The target is the sulfur carrier protein ThiS.

Target sequence: MESQPEHTVWVNGTATSSGPGMSVAELVREMSDRQTGIAVAVNQSVLTRDEWAATILTAGDRVEIVGAVQGG

Starting antibody Fv, numbered sequentially along each chain: VH: QVQLVQSGAEVKKPGSSVKVSCKSSGGTLSKYIVSWVRQAPGQGLDWMGGILDLFDIEAYAQKFQGRVTISADIFSNTAYMELNSLTSEDTAVYFCARHNIVPSLQENIVWGQGTTVTVSS VL: QSALTQPPAVSGTPGQRVTISCSGSDSKFASLYVNWYQQFPGTAPKLLIYSNDKRPSVVPDRFSGSKSGTSASLAISGLQSEDEAEYYCAATDYNPFIEVFGGGTQLTVL

The predicted pose of the binder on its target:
């Protein structure tokens, strides 16, 4: 049972590697120390915070992240 | 179809505050950014700030930081912009606009009709 | 946050092609999303171009946008008298959420 190879996803238009089984929650943690003041859409669908942990990124996914000023 | 309807024109004295409302019909505000943009007579468009309340996002242009408060009420589907400590330089038309957070869906932007605020002694 | 630079005025004659430039002050502009708006006196802005070069379905195809480096451009082909208006570029960053407008360009149709 080998893990799948890494996938390329697009985060705000920038190519980004994601590991196999990476969730949106994990992606957000890599980009920020907090989970408030952040909104996420995947493939044009806006996610609620409850959906982040259950939403698994796959190759070619387009992720849009909207944030407030860091530290707010 | 979504419409944004703003509160009516206001005449204010220097030192007072104004609160402009922006009510959405035909669609929710809660998953969209609502921006506030003003335009002084003969001047260009000036972004004041925006809110995406569902996700605790508030953003303010540096020029207005500390004087402006942008808020939303999901029950009435209405956004608000309050500007304090008014001067004559705040005389302008104030617009709200509803943005998608996805750049490729910005075709669906909706603007309010504008609210004229006149500040005079 | 400095405004985007636009020429204050341009003019053309019916049928001509005109362009309106929009320049950012630094390299960050290349990573931003540019919209173009048309505004008639006493009205709200109308979206002409979004995401640098995309056109809403209700906007005639004689309006087009492009972006390269620190500059963006709106082109209007087949100029018509009803195109006389003010035109604004705007650049949007989403993380953090910030928007900035150009100073506007008055288009006169002679």
């Amino acid at each position: 049972m080998e893990s799948q190879p890494e996938h390329t996803v697009w985060v705000n238009g920038t190519a980004t590697s994601s590991g196999p089984g990476m969730s949106v929650a994990e992606l957000v943690r890599e980009m920020s120390d907090r989970q408030t003041g952040i909104a996420v859409a995947v493939n044009q669908s806006v996610l609620t915070r409850d959906e982040w942990a259950a939403t698994i990124l796959t190759a070619g996914d387009r992720v849009e992240i909207v944030g407030a000023v860091q530290g707010g | 179809q979504v419409q944004l309807v703003q509160s009516g024109a206001e005449v204010k004295k220097p030192g007072s505050s104004v609160k402009v409302s922006c009510k959405s019909s035909g669609g929710t505000l809660s998953k969209y950014i609502v921006s506030w943009v003003r335009q002084a007579p003969g001047q260009g468009l000036d972004w004041m700030g925006g809110i995406l309340d569902l996700f605790d996002i508030e953003a303010y242009a540096q020029k207005f930081q500390g004087r402006v408060t942008i808020s939303a009420d999901i029950f009435s589907n209405t956004a608000y912009m309050e500007l304090n400590s008014l001067t004559s330089e705040d005389t302008a038309v104030y617009f709200c606009a509803r943005h998608n957070i996805v750049p490729s869906l910005q075709e669906n932007i909706v603007w309010g009709q504008g609210t004229t605020v006149t500040v005079s002694s | 946050q400095s405004a985007l630079t636009q020429p204050p005025a341009v003019s053309g004659t019916p049928g001509q092609r005109v362009t309106i430039s929009c320049s950012g002050s630094d390299s960050k502009f290349a990573s931003l999303y540019v919209n173009w708006y048309q505004q008639f006196p006493g009205t709200a802005p109308k979206l002409l171009i979004y995401s640098n070069d995309k056109r809403p379905s209700v906007v005639p195809d004689r309006f087009s946008g492009s972006k390269s480096g620190t500059s963006a451009s709106l082109a209007i082909s087949g100029l018509q008298s009803e195109d006389e208006a003010e035109y604004y570029c705007a650049a949007t960053d989403y993380n953090p959420f910030i928007e900035v407008f150009g100073g506007g360009t008055q288009l006169t149709v002679l």

All structures and outcomes here are computed predictions, with no experimental check.

## Variant 1: heavy-chain I101->Y

Heavy-chain I101, in CDR-H3, packs against the target's A41, V46 and V66. Tyrosine here is predicted to destabilize the complex severely. No reliable binding pose emerges, and the likely reason is that a long, polar-tipped ring cannot fit this patch of small hydrophobic residues.

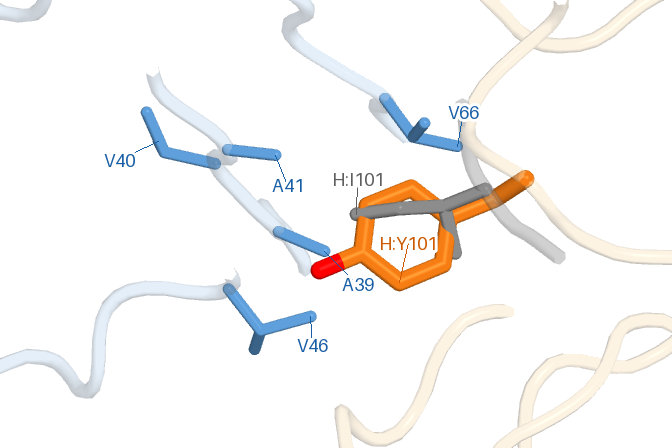
Heavy-chain I101->Y near target A41, V46 and V66, with the old side chain gray, the new one orange and target residues blue. In every panel, a dashed line is a polar contact in that particular model; a bond that most other predictions lack is treated as absent in the text.

## Variant 2: light-chain N95->M

Light-chain N95, in CDR-L3, rests against target I65. The methionine variant is expected to be a stronger binder and becomes the baseline. M95 contacts target I38 and G67 instead, and a nonpolar side chain probably suits these greasy surroundings better than an amide.

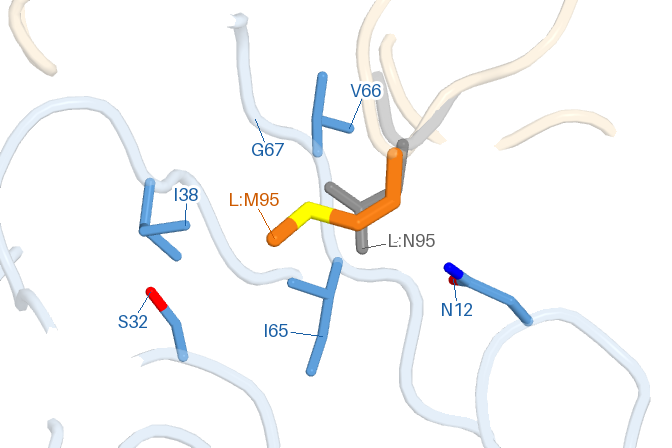
Light-chain N95->M beside target I38, I65 and G67.

## Variant 3: heavy-chain V102->L

Heavy-chain V102, in CDR-H3, lies against target Q44 and E64. Leucine is predicted to weaken binding. It keeps both contacts and reaches target A41, but heavy-chain I101 loses A41 and heavy-chain L105 loses Q44. The longer side chain seems to gain its contact by crowding its neighbors.

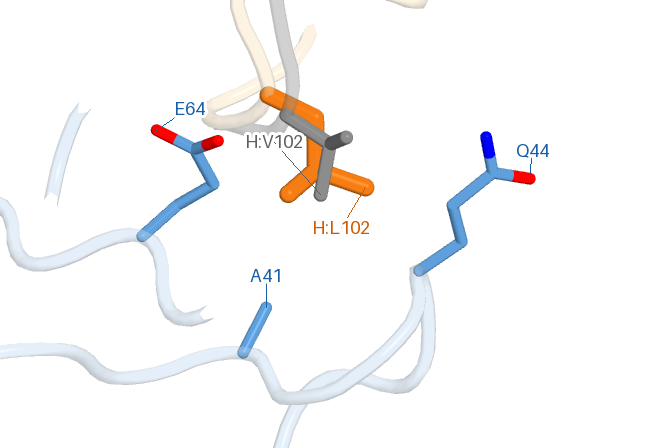
Heavy-chain V102->L with target A41, Q44 and E64.

## Variant 4: light-chain F97->S

Light-chain F97, in CDR-L3, forms a backbone-to-backbone hydrogen bond with target G67. The mutation is predicted to be harmful. S97 has no lasting target contact, light-chain Y94 also loses its backbone bond to G67, and light-chain M95 trades target I38 for V66. A new hydrogen bond from heavy-chain K31 to the target's V46 backbone does not compensate. Serine could make the same backbone bond as phenylalanine, so the ring may serve to hold the loop in position.

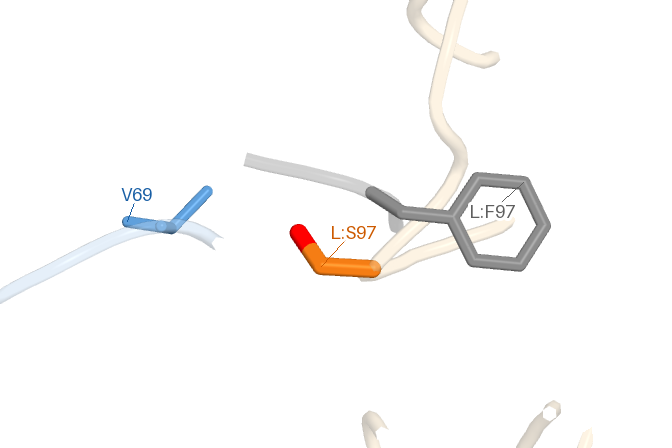
Light-chain F97->S near target V69, with the old binder laid onto the new pose.

## Variant 5: heavy-chain F55->W and V102->L

Heavy-chain F55, in CDR-H2, packs on target A39, V46, L47 and T48 and shares a backbone hydrogen bond with G37. Heavy-chain V102 touches target Q44 and E64. This variant is expected to be a weaker binder than the baseline.

W55 retains only A39 and V46, while L102 again adds A41. Heavy-chain I57 loses target V66, and heavy-chain I101 loses both A41 and V66. Leucine was already unfavorable alone, so tryptophan's share is unclear, but it offers no rescue.

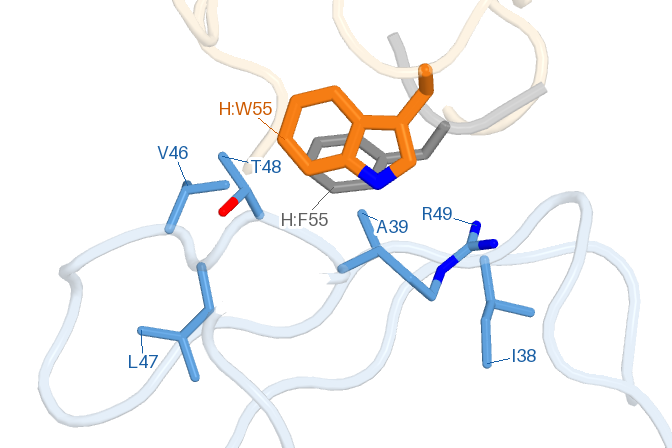
Heavy-chain F55->W among target A39, V46, L47 and T48.

## Variant 6: heavy-chain V102->H

This mutation puts a polar ring where heavy-chain V102 meets target Q44 and E64. It is predicted to weaken binding sharply, and the model finds no convincing pose. Those polar target residues might look like good partners for histidine, but together with the leucine result, this suggests a site with little spare room.

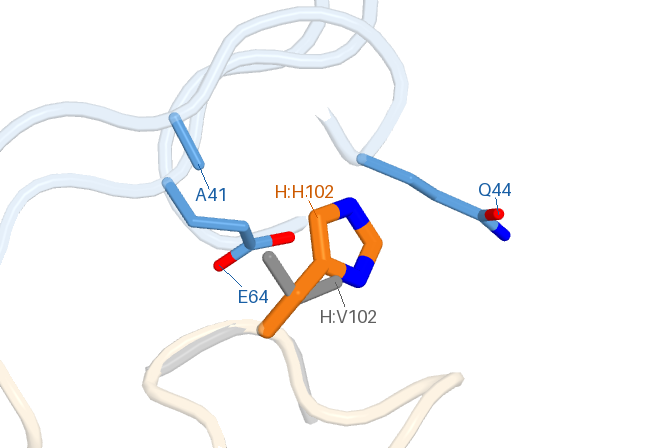
Heavy-chain V102->H near target A41, Q44 and E64.

## Variant 7: heavy-chain L52->F and V102->Y

Heavy-chain L52, in CDR-H2, only grazes target A39, while heavy-chain V102 sits against Q44 and E64. Together the mutations are predicted to destabilize the complex.

F52 now packs on A39. Y102 keeps the valine's contacts, adds target N43 and R62, and hydrogen bonds to the R62 backbone. These richer contacts do not explain the result, and neither mutation can be blamed alone, though the outcome fits a preference for a small residue at 102.

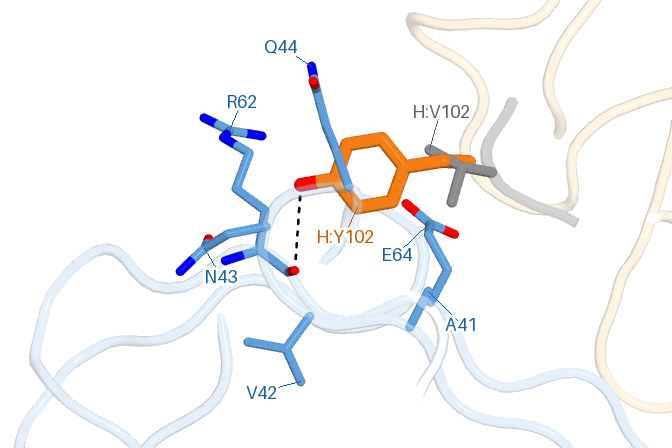
Heavy-chain V102->Y with target N43, Q44, R62 and E64.

## Variant 8: heavy-chain F55->L and I57->H

Both positions lie in CDR-H2. Heavy-chain F55 covers target A39, V46, L47 and T48 and bonds to the G37 backbone, and heavy-chain I57 packs on target G37, I38, A39 and V66. The pair is predicted to be harmful.

L55 keeps only V46, H57 makes no persistent contact, and the pose shifts. Heavy-chain K31 gains a hydrogen bond to target S45 and heavy-chain L54 meets V46 and T48, but heavy-chain I101 leaves A41 and V66 and heavy-chain V102 leaves Q44. Losing hydrophobic cover at two nearby positions probably lets the antibody slide.

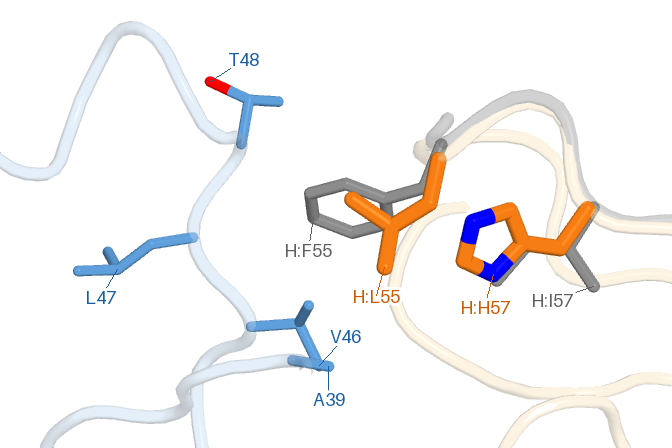
Heavy-chain F55->L and I57->H near target A39, V46, L47 and T48, with the old binder laid onto the new pose.

## Variant 9: light-chain M95->V

Light-chain M95 touches target I38 and G67 in the baseline. Valine is predicted to be harmless but no improvement, so methionine stays. V95 packs on target I65 and V66 instead. Two differently shaped side chains fare alike, which suggests that nonpolar character matters more here than exact shape.

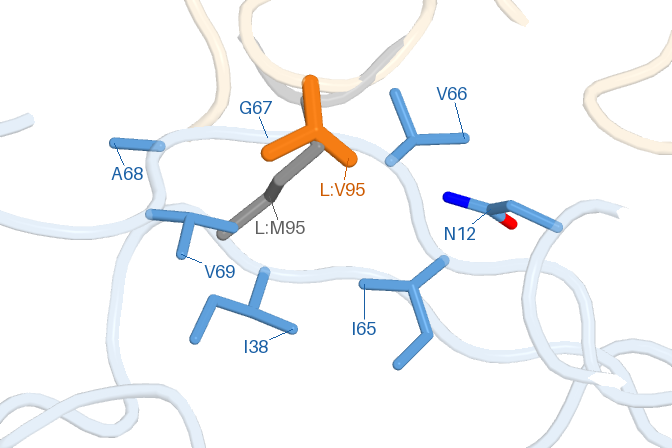
Light-chain M95->V among target I38, I65, V66 and G67.

## Variant 10: light-chain Y33->E

Light-chain Y33, in CDR-L1, brushes target N12, G13 and E64. With glutamate, predicted binding is essentially unchanged, and the baseline keeps its tyrosine. E33 holds no regular contact, while light-chain M95 picks up target I65 and V66. The position is probably too peripheral in this pose for either the lost ring or a negative charge near E64 to matter.

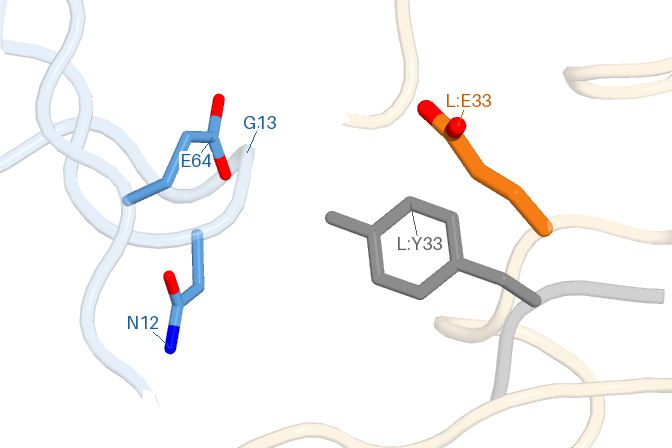
Light-chain Y33->E near target N12, G13 and E64.

## Variant 11: light-chain P96->L

Light-chain P96, in CDR-L3, packs against target A68 and V69. Leucine is predicted to stabilize the complex, and this variant becomes the baseline.

L96 itself touches only V69. Next door, light-chain M95 gives up its packing on target I38 and G67, but meets N12 and forms backbone-to-backbone hydrogen bonds with G67 and A68. Heavy-chain I101 loses target A41. Proline restricts the backbone, so removing it plausibly frees the loop to pair with the target's main chain.

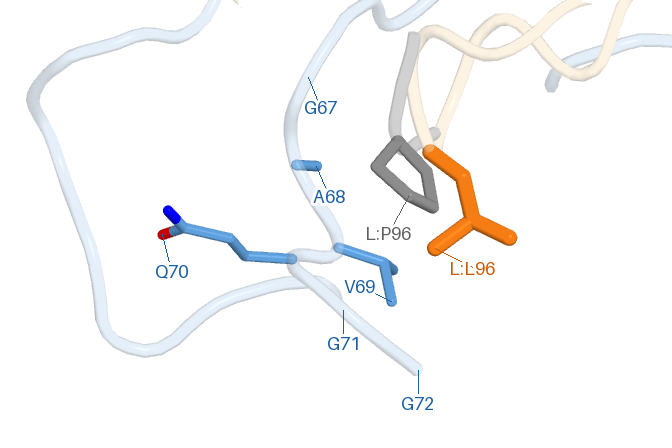
Light-chain P96->L alongside target G67, A68 and V69.

## Variant 12: heavy-chain I57->Y and light-chain F97->L

Heavy-chain I57 now packs on target G37, I38, A39, V66 and G67, and light-chain F97 also rests on V66. The double mutant is expected to be a much weaker binder, and it yields no trustworthy pose. Tyrosine may be too bulky at 57, or leucine may support CDR-L3 less well than a ring, but the two effects cannot be separated.

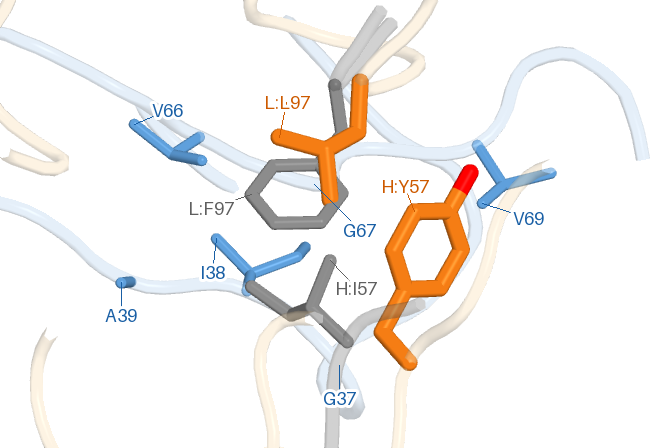
Heavy-chain I57->Y and light-chain F97->L around target G37, I38, A39, V66 and G67.

## Variant 13: light-chain Y94->H and L96->R

In CDR-L3, light-chain Y94 packs on target V66 and shares a backbone hydrogen bond with G67, while light-chain L96 touches V69. These mutations are predicted to strengthen binding, and both enter the baseline.

H94 preserves the tyrosine's contacts and adds packing and a hydrogen bond with target E64, whereas R96 only skims V69. Heavy-chain I101 regains target A41, and light-chain M95 gains I65. Pairing histidine with the acidic E64 is a plausible source of the gain, although neither mutation is tested alone.

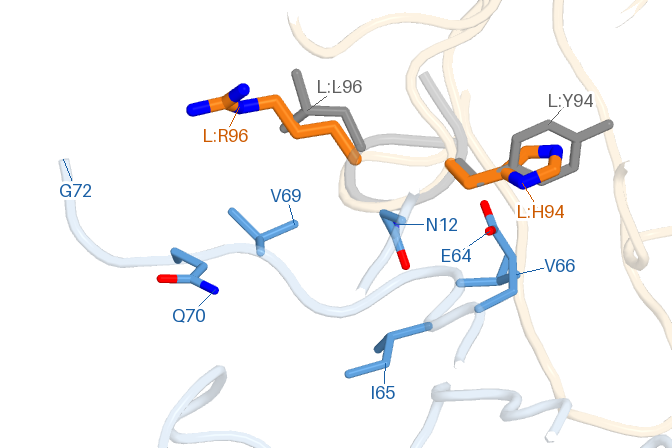
Light-chain Y94->H and L96->R with target E64, V66 and V69.

## Variant 14: heavy-chain F55->L

In the current baseline, heavy-chain F55 packs on target A39 and V46. Leucine, this time on its own, is predicted to be very harmful. No dependable pose remains. The broad, flat ring seems to cover this surface in a way that a smaller branched side chain cannot.

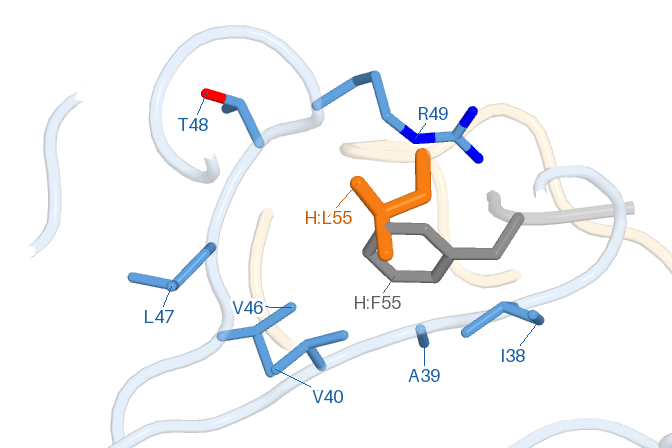
Heavy-chain F55->L near target A39 and V46.

## Variant 15: heavy-chain I57->V and light-chain S31->Y

Heavy-chain I57 spans target G37, I38, A39, V66 and G67, and light-chain S31, in CDR-L1, lightly touches target N12 and T14. The variant is expected to bind about as well as the baseline, which is retained. V57 keeps only G37 and I38, and Y31 just brushes T14. Unless the two effects cancel, position 57 appears to tolerate a slightly smaller aliphatic residue.

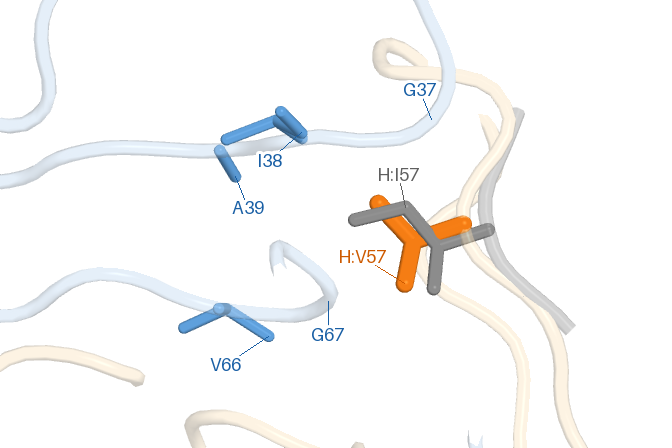
Heavy-chain I57->V with target G37, I38, A39, V66 and G67.

## What the predictions favor

The best design is variant 13, which carries light-chain Y94->H, N95->M and P96->R, the last by way of leucine. It is expected to be a much stronger binder than the starting antibody, though its modelled interface is only moderately confident.

Final sequence: VH: QVQLVQSGAEVKKPGSSVKVSCKSSGGTLSKYIVSWVRQAPGQGLDWMGGILDLFDIEAYAQKFQGRVTISADIFSNTAYMELNSLTSEDTAVYFCARHNIVPSLQENIVWGQGTTVTVSS VL: QSALTQPPAVSGTPGQRVTISCSGSDSKFASLYVNWYQQFPGTAPKLLIYSNDKRPSVVPDRFSGSKSGTSASLAISGLQSEDEAEYYCAATDHMRFIEVFGGGTQLTVL

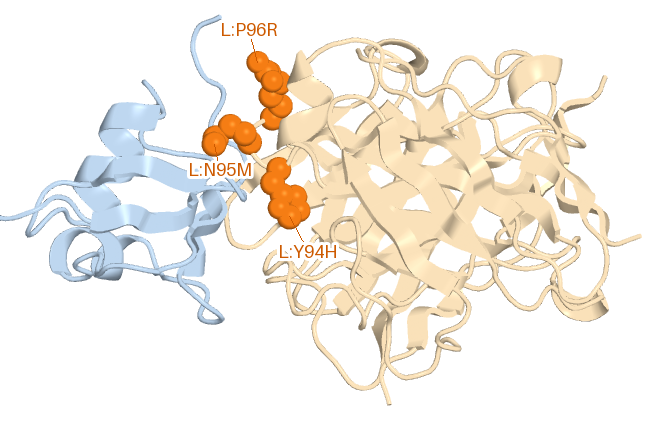
The final complex, with the target pale blue, the binder pale orange and side chains that differ from the start as orange spheres.

The predictions favor closely fitted hydrophobic cover over the target's A39, A41, V46 and V66. The heavy chain supplies it with phenylalanine at 55, isoleucine or perhaps valine at 57, and isoleucine at 101. Beside these, a compact valine at 102 and a hydrogen bond from S104 meet target Q44.

In the light chain, they favor a CDR-L3 that pairs with the backbone of target G67 and A68. That means a nonpolar residue at 95, a residue other than proline at 96 and phenylalanine at 97, with histidine at 94 offering a hydrogen bond to target E64. Light-chain Y33 also bonds to target G13 and E64 in the final model, although it was dispensable in an earlier baseline.

The changes to avoid are extra bulk at heavy-chain 101 and 102, loss of the phenylalanine at heavy-chain 55 or light-chain 97, and possibly polar rings at heavy-chain 57. Extra contacts alone are a poor guide to predicted binding, especially when they cost neighboring residues theirs.